# A minibinder against dihydroneopterin aldolase

The binder covers the side of a helix, and the surface around it, on dihydroneopterin aldolase from Nisaea. This patch mixes exposed nonpolar groups with acidic and basic side chains.

Target sequence: MARDRIGDNVTSLDVVRESAANPERQPSYTVKIRDLVLNMFIGVHEFEKAKPQRVKVSVELTLDYPEEGIGNHYSRVFCYETFIGRIRMIAEAGHVLLVEGFAERICDLAFDDRRIRAVKVEVEKLDIFSDAAGVGTLIEKFRPQD

Starting binder, 90 residues: GIDYRKLLLKLLKRLAKKATPRQKRFIKLLQKFLKQIDPENLTEKVIEDVFQVLVQAFPDNEEVYEKFINFYIEVGQYQKAYDVYKKANQ

Computed backbone of the complex, before any changes:
């Protein structure tokens, strides 16, 4: 029979052992969603409950790089279209109380994909002050160690 | 198994018949999402999230709760099914 296994694969074991000992050497890549503007009901003030306002969302996702590489394999890349669609569903379903809560929900969506190691989310209200470009929050989270 | 893309698209058509203008815009957004999503991305978590946003957008619609309860039963999450049942009877 063909030899489909080497009983002693020192190279593979060395790579696994080295990666576990030094997490910074694990390969990764980044997906960025820049300045997604949503028209949504958000905020604690009564005037914010009466009409929608523009909210800008930026997301930076850090993902594990696939062992076999990406090549031309669509299934090996993160589907940002699905992710953006899920953000839109939250924004359009009803009133969102806090920009911080919205950002946390977006982080939670990101971690549904096990390839995502870290997420950074910025959520800004654009219409609150005429003399400010935006007001909001920036949240960074890392996948919990198990 | 159950084809939740088809089930949800049919549910959205029924919801549209009595929907407010805001609810109709939300239905159109969900219909576009469900029609465009690749089948392998329509995971149990995505389906769960769709039901959660439907309950938020249509809090008084009995069919939304019924389908949501049935979803949780189908995937074996019986405590969550019971939690939805309790909310429907509030």
């Amino acid at each position: 029979m063909a030899r489909d296994r080497i009983g002693d694969n020192v190279t593979s074991l060395d790579v696994v052992r080295e990666s576990a000992a030094n997490p910074e050497r694990q390969p990764s890549y980044t997906v960025k969603i820049r300045d997604l503007v949503l028209n949504m009901f958000i905020g604690v003030h009564e005037f914010e409950k009466a009409k929608p306002q523009r909210v800008k969302v930026s997301v930076e996702l850090t993902l594990d790089y696939p062992e076999e590489g990406i090549g031309n394999h669509y299934s090996r890349v993160f589907c940002y279209e699905t992710f953006i669609g899920r953000i839109r569903m939250i924004a359009e379903a009803g009133h969102v109380l806090l920009v911080e809560g919205f950002a946390e929900r977006i982080c939670d969506l990101a971690f549904d994909d096990r390839r995502i190691r870290a997420v950074k989310v910025e959520v800004e209200k654009l219409d609150i002050f005429s003399d400010a470009a935006g007001v909001g929050t920036l949240i960074e989270k890392f996948r919990p160690q198990d | 198994g159950i084809d939740y893309r088809k089930l949800l698209l049919k549910l959205l058509k029924r919801l549209a018949k009595k929907a407010t203008p805001r609810q109709k815009r939300f239905i159109k957004l969900l219909q576009k999402f469900l029609k465009q999503i690749d089948p392998e991305n329509l995971t149990e978590k995505v389906i769960e999230d769709v039901f959660q946003v439907l309950v938020q957008a249509f809090p008084d619609n009995e069919e939304v709760y019924e389908k949501f309860i049935n979803f949780y039963i189908e995937v074996g999450q019986y405590q969550k099914a019971y939690d939805v049942y309790k909310k429907a009877n509030q």

All structures, and all verdicts on whether a mutation strengthens, weakens or maintains binding, are computed rather than measured.

Target M89 lies at the centre, contacted by L29, L30 and F33 from binder helix 2 and by V50 and V53 from helix 3. Target E92 and A93 lie to one side, T82, R86 and D112 to the other. Each mutant is compared with its parent sequence, the best design so far.

## The nonpolar centre

Model output for V53I shows greatly impaired binding. Isoleucine keeps valine's contacts with target M89 and A93, but binder V50 loses its hold on M89. The extra methyl group may crowd this spot and lever helix 3 outward.

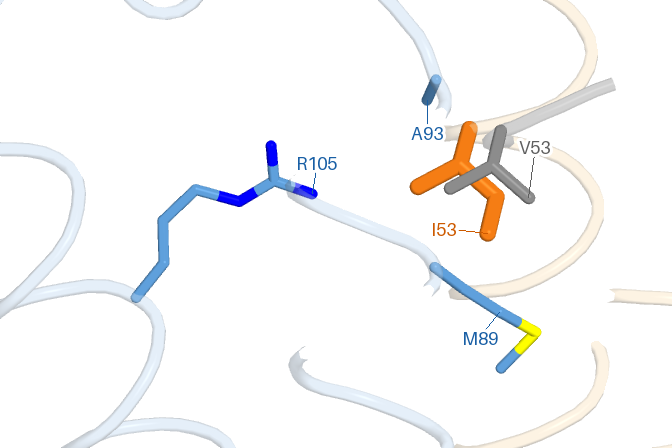
V53I near target M89, A93 and R105, with the old side chain gray, the new one orange and target residues blue. The close-ups each come from a single predicted structure, whose polar contacts are dashed; the discussion ignores those that don't recur across predictions.

Predicted binding for the F33Y, V46A, Q56D mutant is far weaker than for the parent sequence. Originally, F33 lies across target T82, G85, R86 and M89, V46 meets R86, and Q56 meets A93. The mutant cannot be placed reliably. Burying tyrosine's hydroxyl could be costly, but the three effects are inseparable.

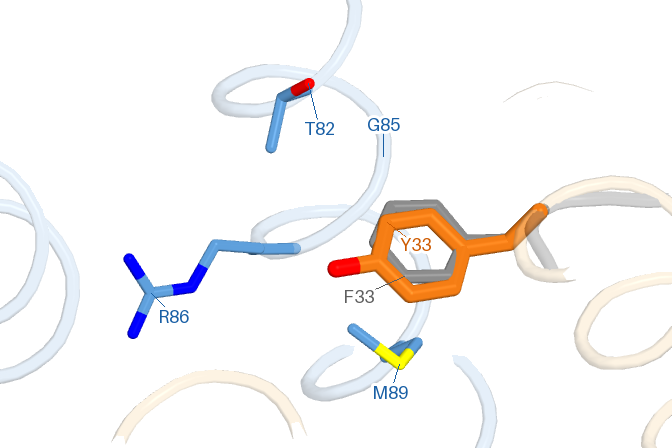
F33Y overlaid on the parent's pose, with target T82, G85, R86 and M89.

## The periphery and the connecting loop

With K18D and K32R installed, the binder is expected to bind about equally well. These positions, in helices 1 and 2, make no lasting target contact before or after, which probably explains why even a charge reversal is tolerated. Neither mutation is kept.

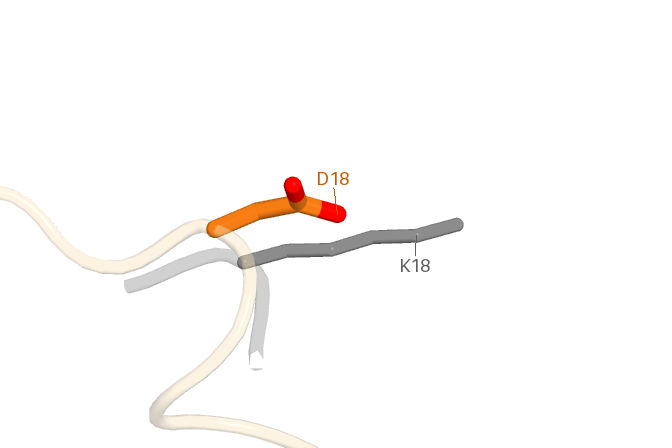
K18D, with no target residue close enough to draw.

Together, I37V, P39D and N41H make for essentially unchanged predicted binding. In this binder loop, the shorter V37 only grazes target T82, histidine takes over asparagine's contact with target C79, and position 39 stays out of the interface. The starting design remains the parent sequence.

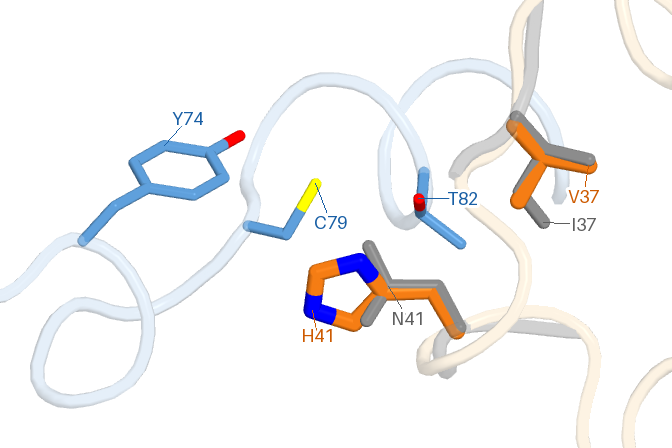
N41H and I37V beside target Y74, C79 and T82.

## The face of helix 2

For R22V with F33M, the model gives severely impaired binding. In the parent, R22 rests against target F41 and the F33 ring covers target G85, which has no side chain. No dependable complex emerges for the mutant. Valine may lack the reach, and flexible methionine may poorly replace a flat ring.

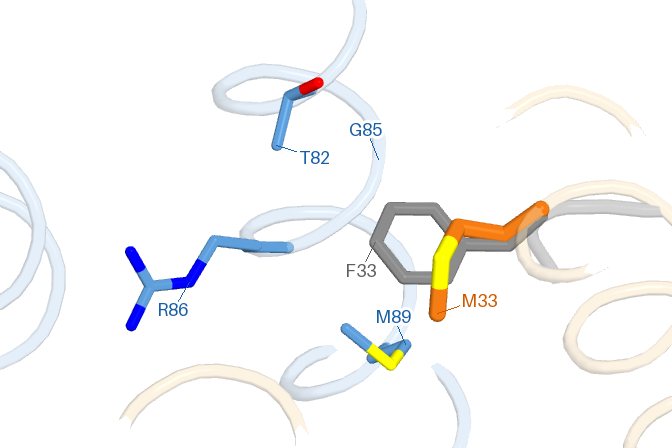
F33M overlaid on the parent's pose, with target T82, G85, R86 and M89.

Computed binding strength for F26D with N41V is lower than for the parent sequence. The binder sits differently, and the contacts of F26 with target E92 and A93, and of N41 with C79, disappear. Repulsion between the new aspartate and E92 is a plausible contributor.

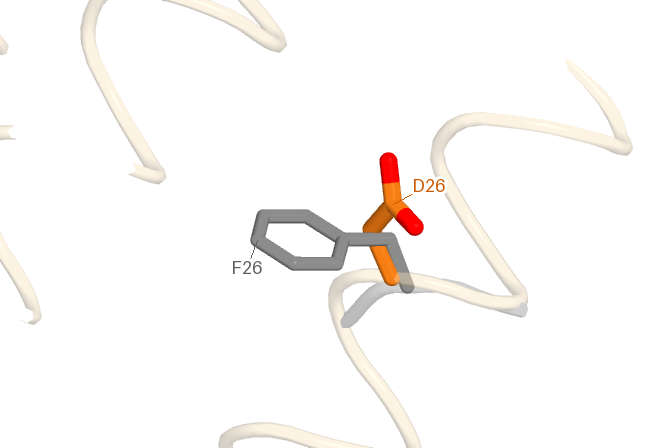
F26D with the old binder overlaid on the new pose, and no target residue near enough to draw.

With F26L and D38H installed, the design is predicted to be a superior binder. Leucine keeps the contacts with target E92 and A93, and binder R25 gains a salt bridge to E92. Position 38 loses a glancing contact with target Y74. The smaller leucine may let R25 approach its partner, although neither mutation is tested alone. Both enter the parent sequence.

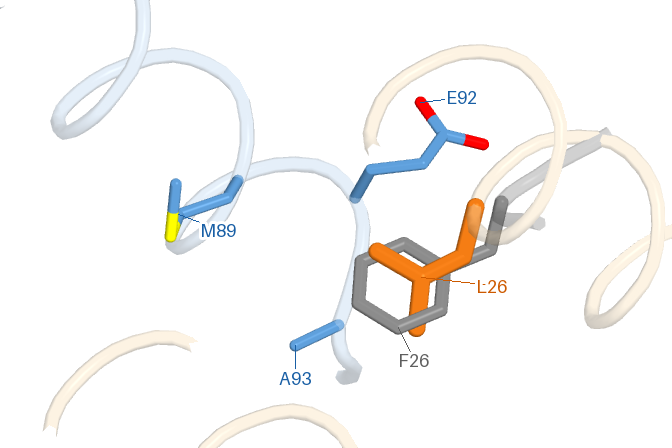
F26L beside target M89, E92 and A93.

## Around target R86 and M89

The combination R22I, V46D and D49Y makes for a worse binder in the model. Position 22 leaves target F41, and the salt bridge to target R86 passes from position 49 to D46, while Y49 lies against target M89 and I90. The binder shifts, gaining hydrogen bonds to target E81 and R86, but L26 parts from A93, and L29 from M89 and E92. The new contacts apparently cannot repay the lost packing.

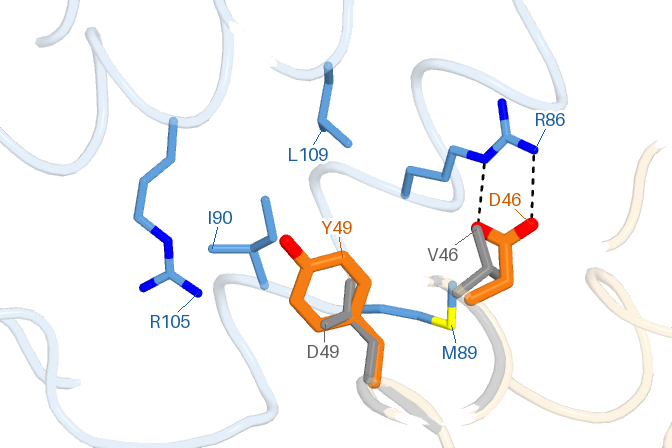
D49Y and V46D near target R86, M89 and I90, with the old binder overlaid on the new pose.

Model output for L29Q, K45R and D49L indicates sharply impaired binding. In the parent, L29 lies on target R88, M89 and E92, while K45 and D49 pair with target D112 and R86 respectively. The mutant has no trustworthy placement. A polar amide in the nonpolar centre could be responsible, as could a leucine unable to pair with R86.

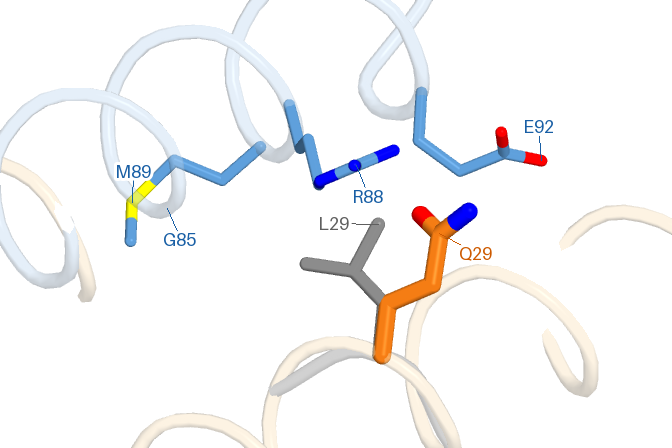
L29Q overlaid on the parent's pose, with target G85, R88, M89 and E92.

Predicted binding for L26F, I37V and V50I falls far below that of the parent sequence. The binder shifts, none of the three positions holds a target contact, and the salt bridges from R25 and K45 break. Since F26 and V37 both appear in earlier designs that retain the interface, suspicion falls on added bulk at position 50, against target M89, without proof.

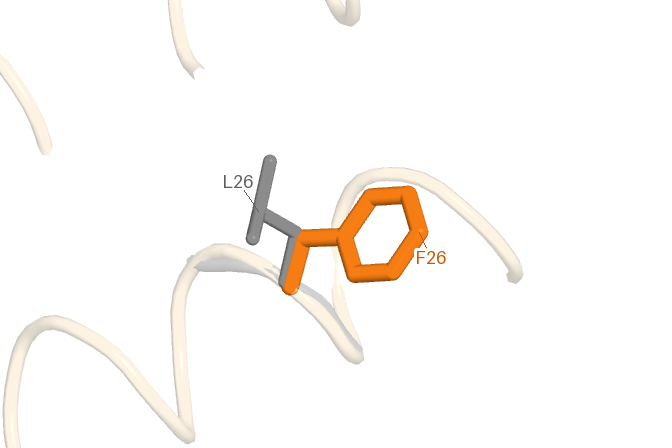
L26F with the old binder overlaid on the new pose, and no target residue near enough to draw.

## The edge near target F41 and A93

With L26Y, Q56E and V84L installed, the binder is expected to be greatly inferior. Beforehand, L26 touches target E92 and A93, Q56 touches A93, and V84, in helix 5, has no stable target contact. The mutant's placement is uncertain. Tyrosine may be too bulky, or glutamate unwelcome near an already acidic surface.

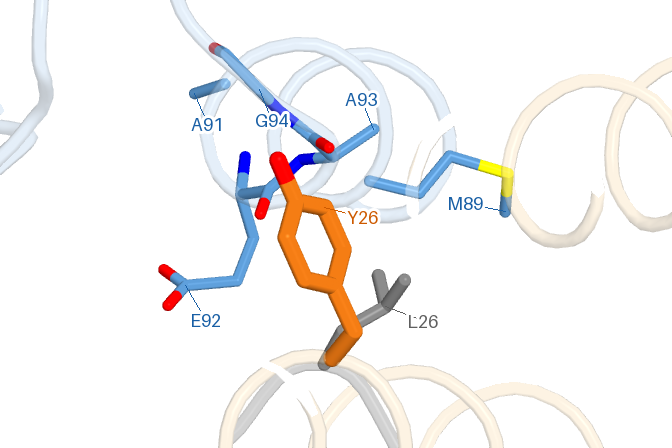
L26Y overlaid on the parent's pose, with target M89, E92, A93 and G94.

On its own, R22A makes for much worse predicted binding. Alanine removes the long side chain that lies against target F41, and no convincing complex results. Arginine can stack against aromatic rings, so its reach and flat, charged tip may secure this edge. Its loss could also contribute to the R22V and R22I outcomes.

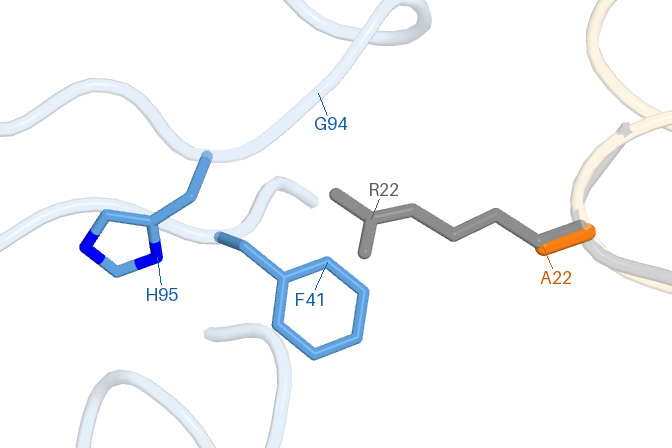
R22A overlaid on the parent's pose, with target F41, G94 and H95.

## Helix 3 and the adjoining centre

For D49E, the model reports impaired binding. The salt bridge to target R86 survives, but the longer side chain puts its negative charge close to target D112, and binder L26 loses contact with A93. Repulsion or a strained fit may offset the bridge.

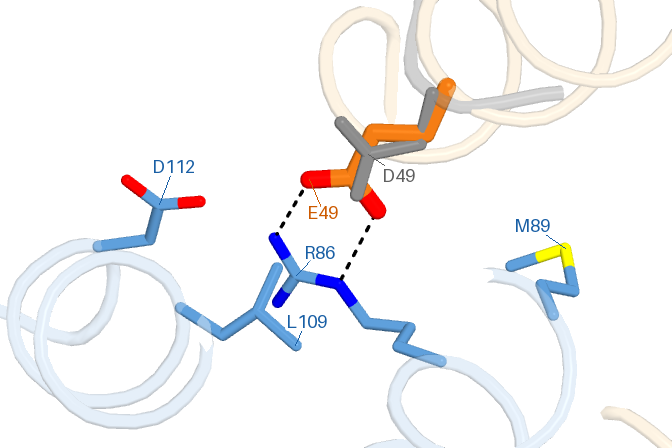
D49E among target R86, M89, L109 and D112.

Computed binding strength for V53A is higher than for the parent sequence. Alanine only brushes target M89 and A93, where valine rests against them, and binder Q56 gains contact with target G94. Together with V53I, this suggests that a small residue lets helix 3 seat more comfortably. V53A is carried forward.

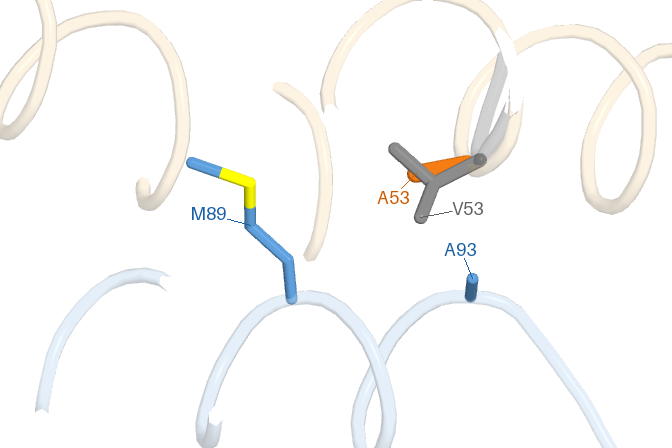
V53A opposite target M89 and A93.

With R25K, F33I and Q56T installed, the design is predicted to bind far more weakly. The parent uses R25 to pair with target E92, F33 to cover T82, G85 and M89, and Q56 to reach A93 and G94. The mutant finds no reliable position. Branched isoleucine may fit poorly in the ring's place, and lysine may pair less well.

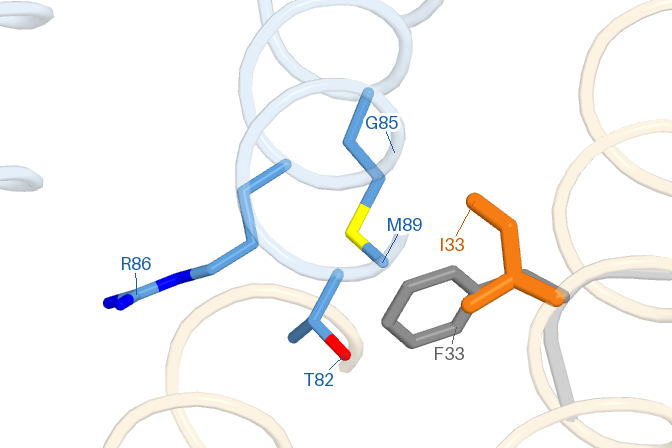
F33I overlaid on the parent's pose, with target T82, G85, R86 and M89.

Combining L29E, F33Q and D49E makes for a much poorer binder in the model. It adopts another orientation, with all three positions disengaged. D49E is already unfavorable alone, and making two partners of target M89 polar probably compounds the damage.

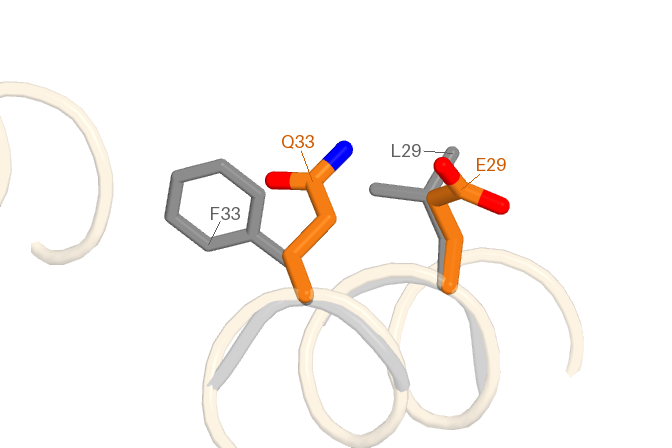
L29E and F33Q with the old binder overlaid on the new pose, and no target residue near enough to draw.

Model output for D49S, Q56T and N70A shows improved binding. Serine replaces the salt bridge to target R86 with a hydrogen bond, T56 keeps target A93 but releases G94, and position 70, in helix 4, stays outside the interface. Binder R22 now reaches G94 and A57 meets A93, while K45 loses its salt bridge to D112. A small neutral partner may satisfy R86 without repelling D112, but no single mutation can claim the gain. All three are kept.

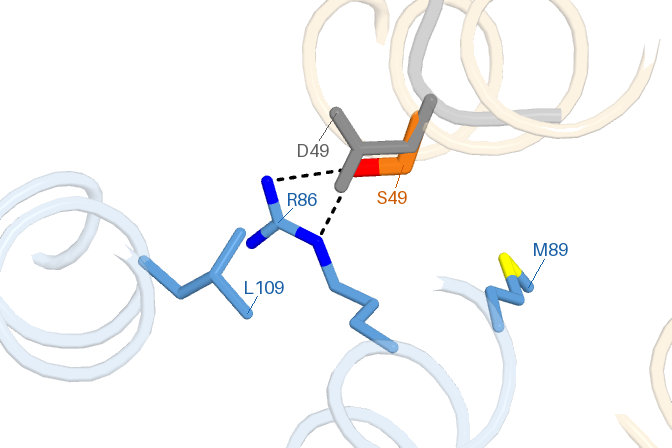
D49S beside target R86, M89 and L109.

## The interface as a whole

The best design carries F26L, D38H, D49S, V53A, Q56T and N70A. It is predicted to bind far better than the start, with a confidently modelled interface.

Final sequence: GIDYRKLLLKLLKRLAKKATPRQKRLIKLLQKFLKQIHPENLTEKVIESVFQALVTAFPDNEEVYEKFIAFYIEVGQYQKAYDVYKKANQ

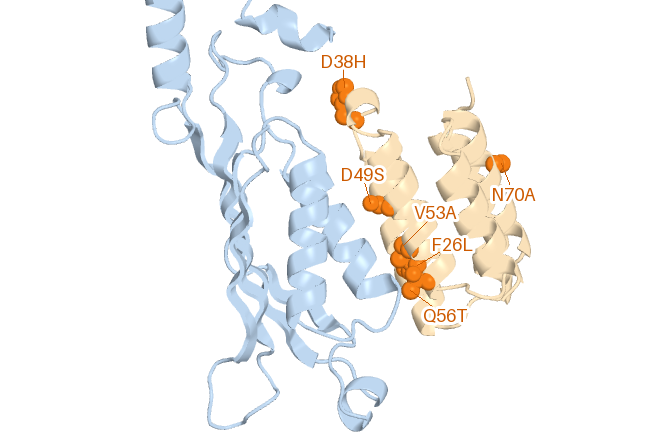
The final complex, target pale blue and binder pale orange, with side chains that differ from the start as orange spheres.

The predictions favor a nonpolar cover for target M89, made from binder L29, L30, F33 and V50. Every replacement of F33 accompanies a large loss, though always alongside other mutations. Beside this centre, they favor arginine at 22 against target F41, arginine at 25 paired with E92, and leucine at 26 over E92 and A93.

Along helix 3, they favor small side chains: alanine at 53 and, less certainly, a short hydrogen-bonding residue at 49 facing target R86. The binder's connecting loop appears more tolerant. The changes to avoid are shortening R22, adding bulk at 53 and perhaps 50, lengthening the acid at 49 near target D112, and putting polar or charged residues at 26, 29 or 33.